The starting design was a helical minibinder of 84 residues, and the modelling could not place it with confidence on its target, the glycine cleavage system H protein of Rippkaea orientalis.

Target sequence: MDLEYPDDLRYLDSHEYVRLDGEIATIGLSAFAIEQLGDIVHLELPEVGEALEKGESFGAIESVKAAEDLYPPVSGTVIDRNEEMIENPDQLADDPYGDGWLIKVRVSNLDAELDDTLSASEYQAQLEGDDD

Starting binder sequence: SLARLNRIRVEAILRQMKAAIEAFIAEFPQFANRFEGYFSGVADYGREVASTEEGYEKMAGHRERLFARLMKMLPGERAARAAQ

Here is the predicted structure of the unmutated complex.
């Protein structure tokens, strides 16, 4: 299956992505992660106003096969969450990088936040390297 | 047979989950569509995998996660309704 890895994103090895637009980070899950999980039945996401810290789970995603914690690529304050995806989590697979975003965060420290993240090439190489 | 036993166990899990959801929705009807989609997805999967021990174990996990979610939500939703 040919999966897309948009070049404007940074990725975690836990498969969350971040798109930065100034101080606003849009966070979601890669198409690969959603494909691996299967049918999504529940999202647990933070409330607007909650503080996130790298290394600490901000929520969870549950499919019919598995449940996984979600980890923020950046630290900051939640300023929006995707209520449509919370109400219709099965729609995440339709457009993971567009309509399928999960939360938006005002980033607290841009310069240090991306040190732990992967480029699209690095993320793709990590996934395809296991495919030998 | 073991496959039949697992099917009986999974159907019992689905009845327990449905009853818990119905009780919650009776108090908070605004969540009805949300839990309907959740339950239908889990129920369809559960019936598909019900013949195996692994399938039974996954369904028990869904029940555990649902009950934990409902126990966490219930006090908060009652407080929010009382504040209105």
């Amino acid at each position: 299956m040919d999966l897309e890895y948009p070049d404007d994103l940074r990725y975690l090895d836990s498969h969350e992505y971040v798109r930065l637009d100034g101080e606003i980070a849009t966070i979601g899950l890669s198409a690969f992660a959603i494909e691996q999980l299967g049918d999504i039945v529940h999202l647990e996401l933070p409330e607007v106003g909650e503080a996130l810290e790298k290394g600490e789970s901000f929520g969870a995603i549950e499919s019919v096969k598995a449940a996984e914690d979600l980890y923020p690529p950046v630290s900051g304050t939640v300023i929006d969450r995707n209520e449509e995806m919370i109400e219709n989590p099965d729609q995440l697979a339709d457009d993971p990088y567009g309509d399928g975003w999960l939360i938006k965060v005002r980033v607290s420290n841009l310069d240090a936040e991306l040190d732990d993240t992967l480029s699209a090439s690095e993320y793709q190489a990590q996934l395809e390297g296991d495919d030998d | 047979s073991l496959a039949r036993l697992n099917r009986i166990r999974v159907e019992a899990i689905l009845r327990q989950m449905k009853a818990a959801i119905e009780a919650f929705i009776a108090e908070f009807p605004q969540f009805a569509n949300r839990f309907e989609g959740y339950f239908s997805g889990v129920a369809d999967y559960g019936r598909e995998v019900a013949s195996t021990e692994e399938g039974y174990e996954k369904m028990a996990g869904h029940r555990e996660r649902l009950f934990a979610r409902l126990m966490k939500m219930l006090p908060g939703e009652r407080a929010a309704r009382a504040a209105q």

Every structure and effect described here was computed from a predicted interface, not measured. Each candidate was made from, and compared with, the best design so far, called the reference.

## Candidate 1: G41K

G41K added a side chain in the binder's second helix, at a glycine with no assignable contacts. Predicted affinity was far higher than for the starting design. The binder now took a defined pose, with K41 lying against target V41. Lysine's long stem probably supplied packing that glycine could not, and may also have steadied the helix. This candidate became the reference.

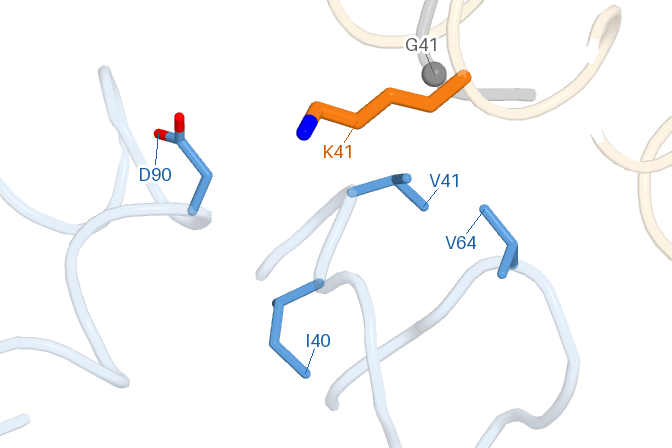
G41K beside target I40, V41, V64 and D90, with the old side chain gray, the new one orange and target residues blue. Each close-up shows one of several predicted models, with close polar atoms joined by dashes; a bond that most other predictions lack is treated as absent in the text.

## Candidate 2: Y45M and R69I

Y45M replaced a second-helix tyrosine resting on target V64 and K65, and R69I a third-helix arginine that packed against and hydrogen-bonded to target H42. With both, modelled binding came out far weaker. No reliable pose remained, and the pair was dropped. Isoleucine cannot make arginine's hydrogen bond, but either mutation could have been responsible.

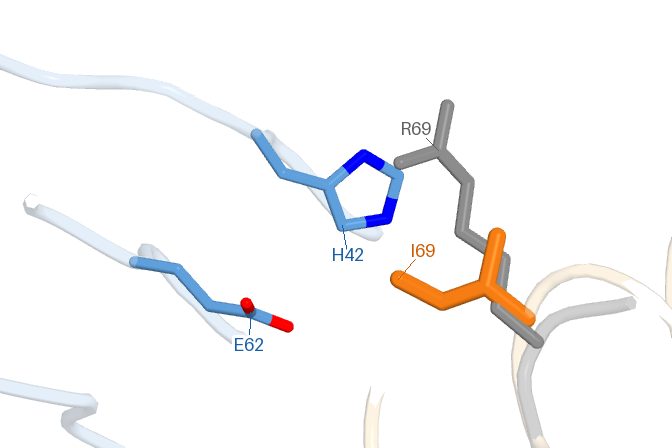
R69I overlaid on the reference pose, near target H42 and E62.

## Candidate 3: R69E

R69E reversed the charge of the binder's partner for target H42. It was predicted to be highly detrimental to binding. The binder again lacked a convincing placement, perhaps because glutamate gave up the H42 contact and brought negative charge near target E44. R69 stayed.

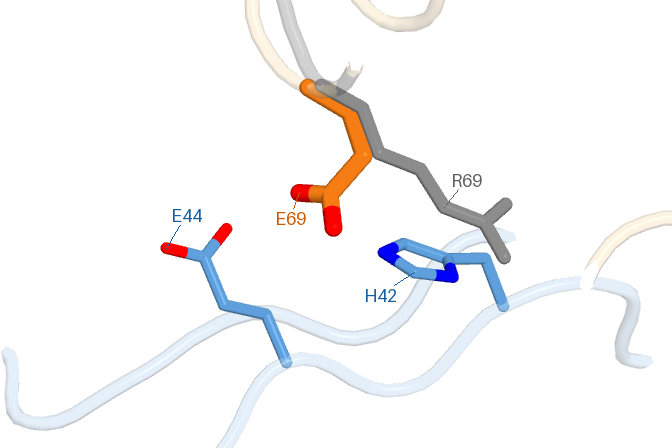
R69E with target H42 and E44.

## Candidate 4: R34Y

R34Y replaced a second-helix arginine that formed a salt bridge with target E87. The computed outcome was a loss of binding. Y34 hydrogen-bonded to target H42 instead, while binder K58 gained packing on target K65 and binder H62 engaged target E62. These additions apparently did not make up for leaving E87, and R34 was retained.

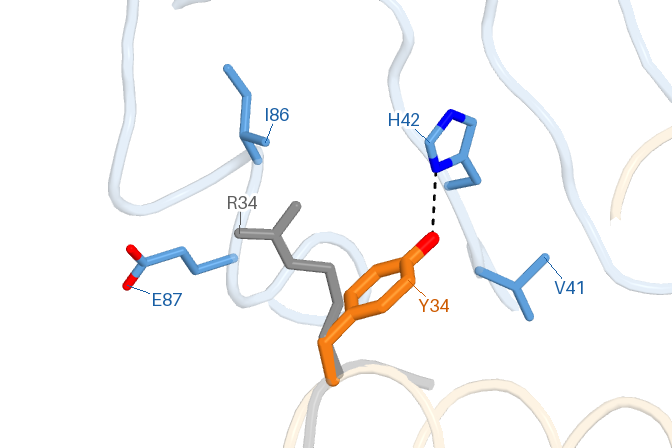
R34Y with target V41, H42, I86 and E87.

## Candidate 5: G76K

G76K altered a third-helix glycine that had no lasting contact with the target. The binder carrying it was predicted to outbind the reference. K76 formed a salt bridge with target E47, which plausibly helped by extending the interface to another acidic residue. The mutation joined G41K in the new reference.

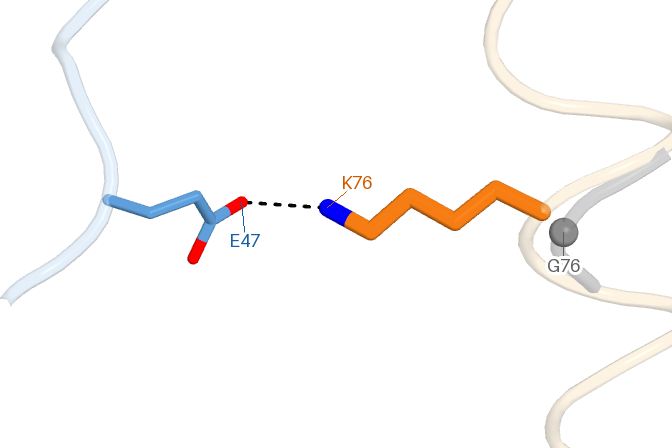
G76K with target E47.

## Candidate 6: M71A

M71A shortened a third-helix methionine that did not steadily touch the target. Predicted affinity was similar to the reference's. Alanine made no persistent contact either, suggesting that the position mattered little to the interface. The mutation was not kept.

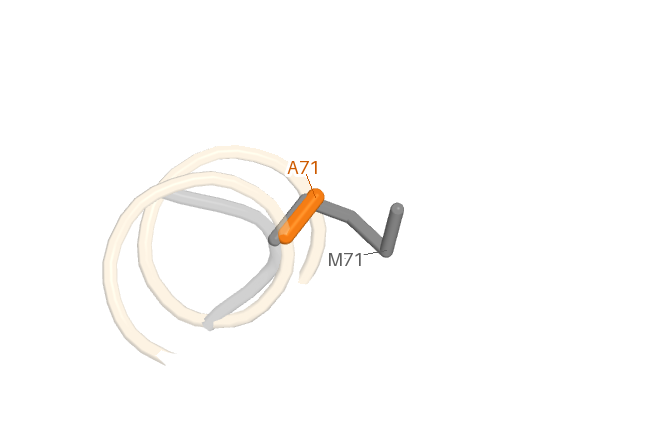
M71A, with no target residue near enough to draw.

## Candidate 7: Y45H

Y45H put a smaller, more polar ring where tyrosine lay against target V64 and K65. With it, predicted binding came out much weaker. H45 still touched V64 and hydrogen-bonded to its backbone, and binder H62 gained contacts with target E62. However, position 45 no longer reached K65, and binder K41 left target D90. The broad tyrosine ring seemed worth more than the added hydrogen bonds, and it stayed.

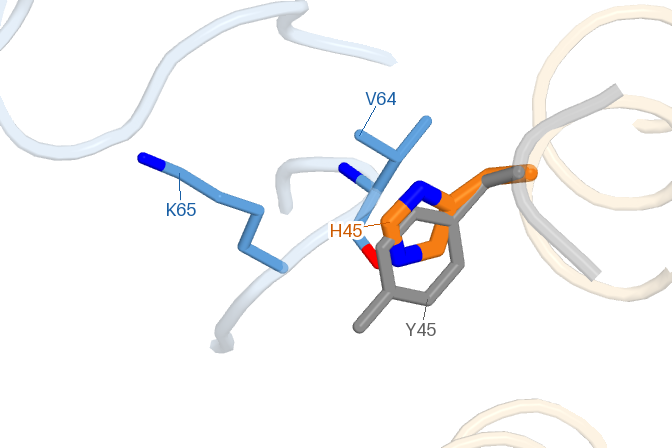
Y45H with target V64 and K65.

## Candidate 8: Y38I

Y38I exchanged a second-helix tyrosine, packed against target V41, for a branched aliphatic residue. The modelling marked it as very harmful to binding. I38 still met target V41, but binder V42 no longer did. The ring may have helped seat this stretch of helix, and Y38 was retained.

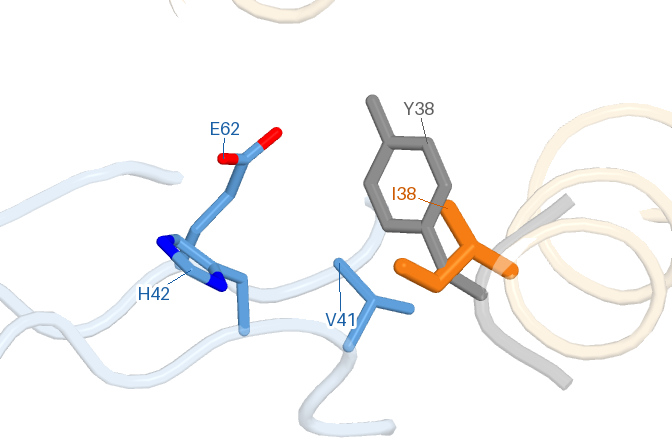
Y38I with target V41, H42 and E62.

## Candidate 9: Y38V

Y38V put a still smaller side chain at the same contact with target V41. The predicted outcome was a large loss of binding. V38 kept that contact, but binder V42 lost target V41 and binder K41 lost target D90. Hydrophobicity alone appeared insufficient here, and the beta branching of valine and isoleucine may also have suited the helix poorly. The reference stood.

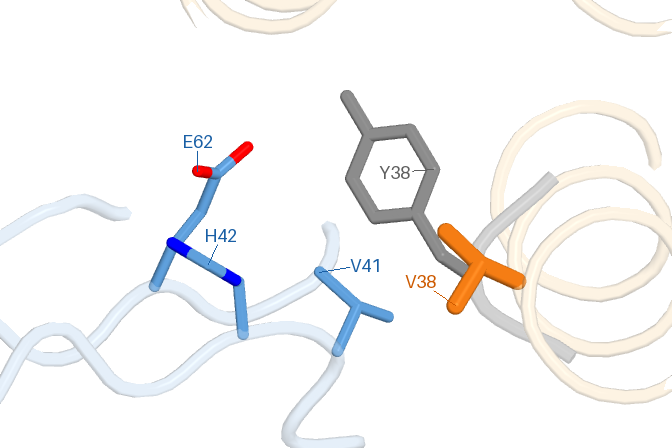
Y38V with target V41, H42 and E62.

## Candidate 10: Q30V

Q30V changed a second-helix glutamine with no stable target partner. This binder roughly matched the reference in predicted binding. Valine found no partner either, which probably explained the tolerance. It was not carried forward.

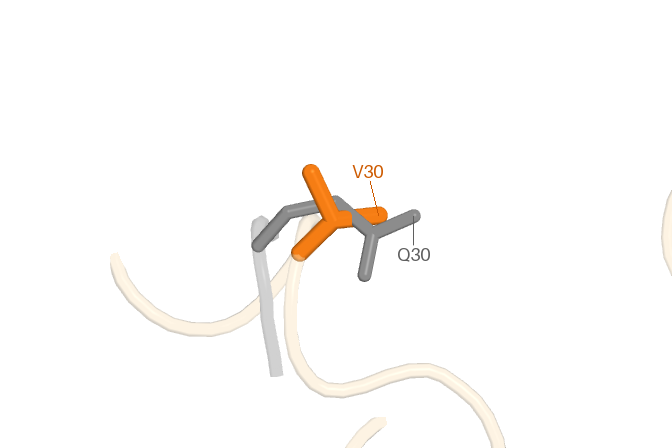
Q30V, with no target residue within drawing range.

## Candidate 11: V42Y and Y45W

V42Y enlarged a second-helix residue touching target V41, and Y45W enlarged the one touching target V64 and K65. Predicted affinity was far lower than the reference's. The complex could not be modelled with confidence, possibly because the added bulk crowded a close-fitting surface. Neither mutation was tested alone, and both were discarded.

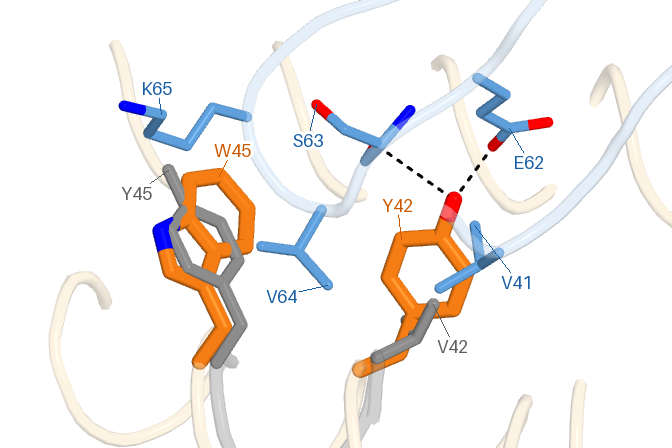
V42Y and Y45W with target V41, E62, S63, V64 and K65.

## Candidate 12: R65W

R65W replaced a third-helix arginine that lay against target E62 and A67 and formed a salt bridge with E62. With tryptophan, computed binding came out far weaker. No dependable pose emerged. A rigid, neutral ring presumably could not reproduce arginine's combination of flexible packing and charge pairing, and R65 stayed.

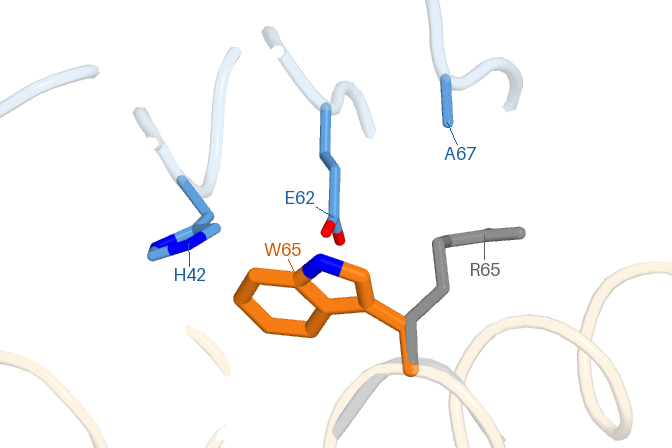
R65W overlaid on the reference pose, near target H42, E62 and A67.

## Candidate 13: Q30K and H62V

Q30K changed the noncontacting glutamine, while H62V replaced a third-helix histidine that touched target V64 and hydrogen-bonded to its backbone. The pair was predicted to be strongly detrimental to binding. K30 made no steady contact, V62 only grazed target V64, and binder Y45 lost target K65. Losing the histidine was the likelier cause, though neither mutation was isolated. Both were dropped.

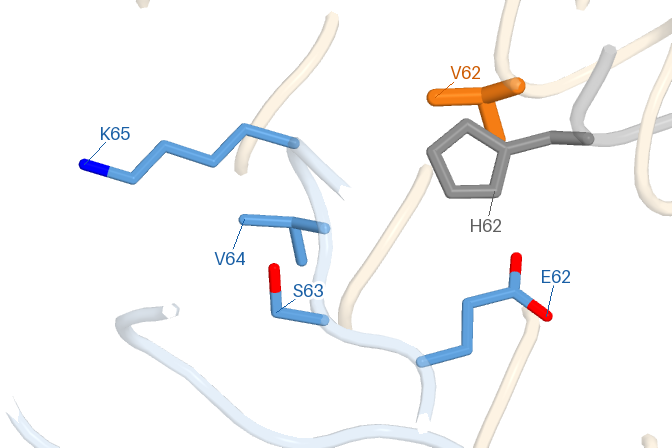
H62V with target E62, S63, V64 and K65.

## Candidate 14: K41V

K41V shortened the binder lysine that rested on target V41 and D90. The modelled outcome was a loss of binding. The new valine still touched target V41 but not D90, and binder Y45 slipped off target K65. A long, helix-friendly side chain seemed to serve better than a short, branched one, and K41 remained.

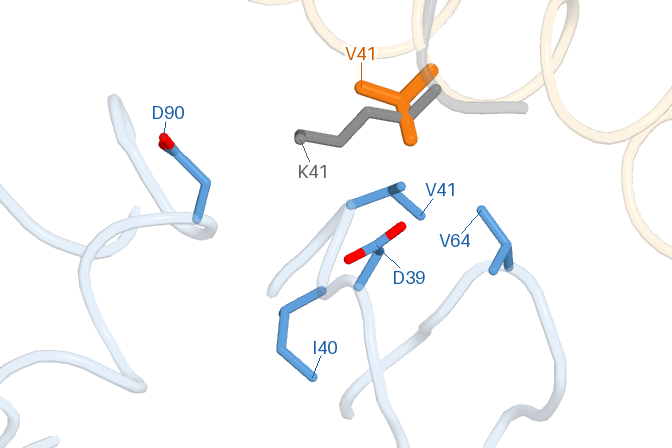
Binder K41V with target D39, I40, V41, V64 and D90.

## Candidate 15: F35L and K58L

F35L altered a second-helix residue without steady target contact, and K58L a third-helix lysine hydrogen-bonded to the backbone of target K65. The binder with both was predicted to outbind the reference. L35 remained off the interface, while L58 packed against K65. Leucine may have suited that lysine's hydrocarbon stem while removing a like charge nearby, but F35L could also have contributed through the binder's fold. Both entered the new reference.

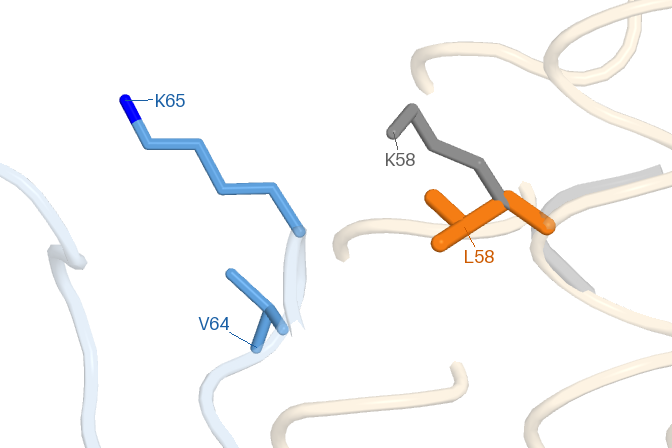
K58L with target V64 and K65.

## Candidate 16: Y45Q and R69I

Y45Q removed the ring lying on target V64 and K65, and R69I the arginine bonded to target H42. Predicted affinity was far lower than the reference's. As in candidate 2, the binder had no trustworthy pose. Two useful contacts had probably gone at once, though their shares could not be separated. Neither mutation was kept.

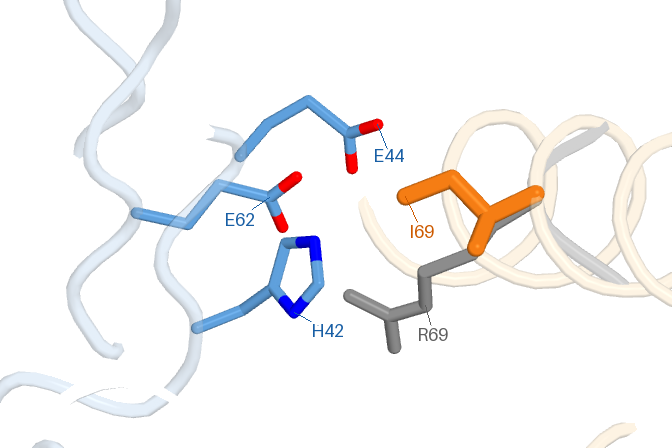
R69I overlaid on the reference pose, near target H42, E44 and E62.

## Candidate 17: K41Y and R69Y

K41Y and R69Y put tyrosines at the binder's contacts with target V41 and H42, respectively. With these, modelled binding came out much weaker. The placement became uncertain, so contacts offered no explanation, although shedding two positive charges may have been costly against an acidic target. The reference was unchanged.

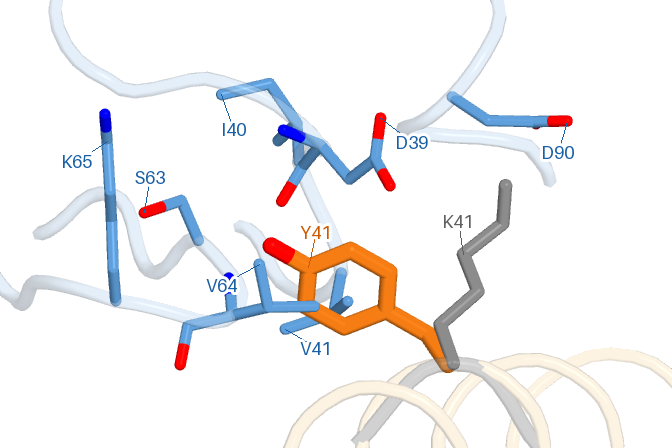
K41Y overlaid on the reference pose, with target residues including V41, V64, K65 and D90.

## Candidate 18: R34N

R34N replaced the arginine paired with target E87 by a short, neutral amide. It was predicted to be about neutral for binding. N34 hydrogen-bonded to the backbone of E87, while binder N33 lost its bond to that residue. Read alongside R34Y, this suggested that keeping a polar contact with E87 mattered more than the salt bridge itself. The reference kept R34.

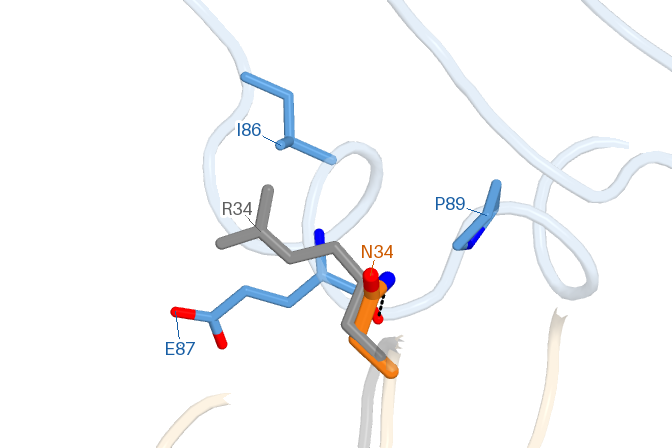
R34N with target I86, E87 and P89.

## Candidate 19: Y38R and L58I

Y38R replaced the tyrosine on target V41, and L58I the leucine on target K65. The computed outcome was a large loss of binding. I58 still touched K65, but the pose shifted, with R38 meeting target H42 and forming a salt bridge with target E62. Binder H62 also engaged E62, while binder N33 and R34 lost target E87 and binder V42 lost target V41. The new pairing may have drawn the binder out of position, although L58I could have contributed. Both were rejected.

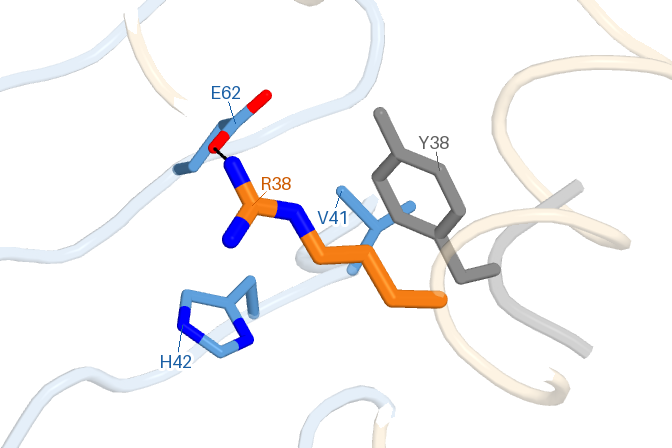
Y38R with target V41, H42 and E62.

## What the predictions favored

The best design was candidate 15, which carried F35L, G41K, K58L and G76K. It had a confidently modelled interface and far stronger predicted binding than the start.

Final binder sequence: SLARLNRIRVEAILRQMKAAIEAFIAEFPQFANRLEGYFSKVADYGREVASTEEGYELMAGHRERLFARLMKMLPKERAARAAQ

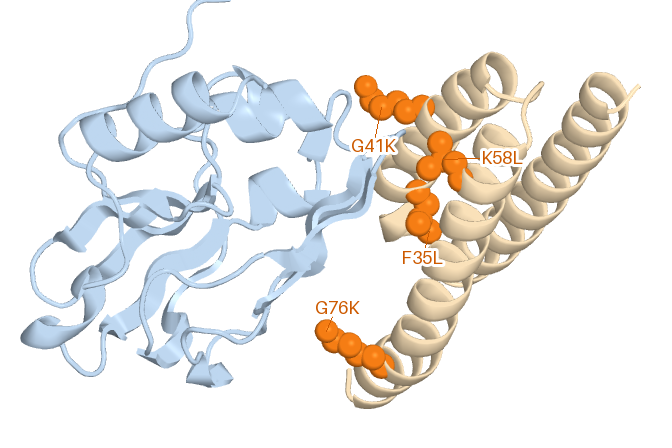
The final complex, with the target pale blue, the binder pale orange and side chains that differ from the start as orange spheres.

The predictions favored close packing around target V41, V64 and K65. On the binder's second helix, that meant Y38, a long lysine at 41 and V42 gathered on target V41, with Y45 covering target V64 and K65. On the third helix, H62 bonded to the V64 backbone and L58 lay against K65, though that leucine's benefit was seen only together with F35L.

Around this patch, they favored positive or polar binder side chains: R65 for target E62, R69 for target H42, K76 for target E47, and arginine or asparagine at 34 for target E87. Binder positions 30 and 71 tolerated the single mutations tried.

They disfavored replacing either interface tyrosine, putting glycine or valine at 41 or tyrosine at 34, and giving up the arginine at 65 or 69. Extra hydrogen bonds or salt bridges did not rescue candidates that disturbed the central packing.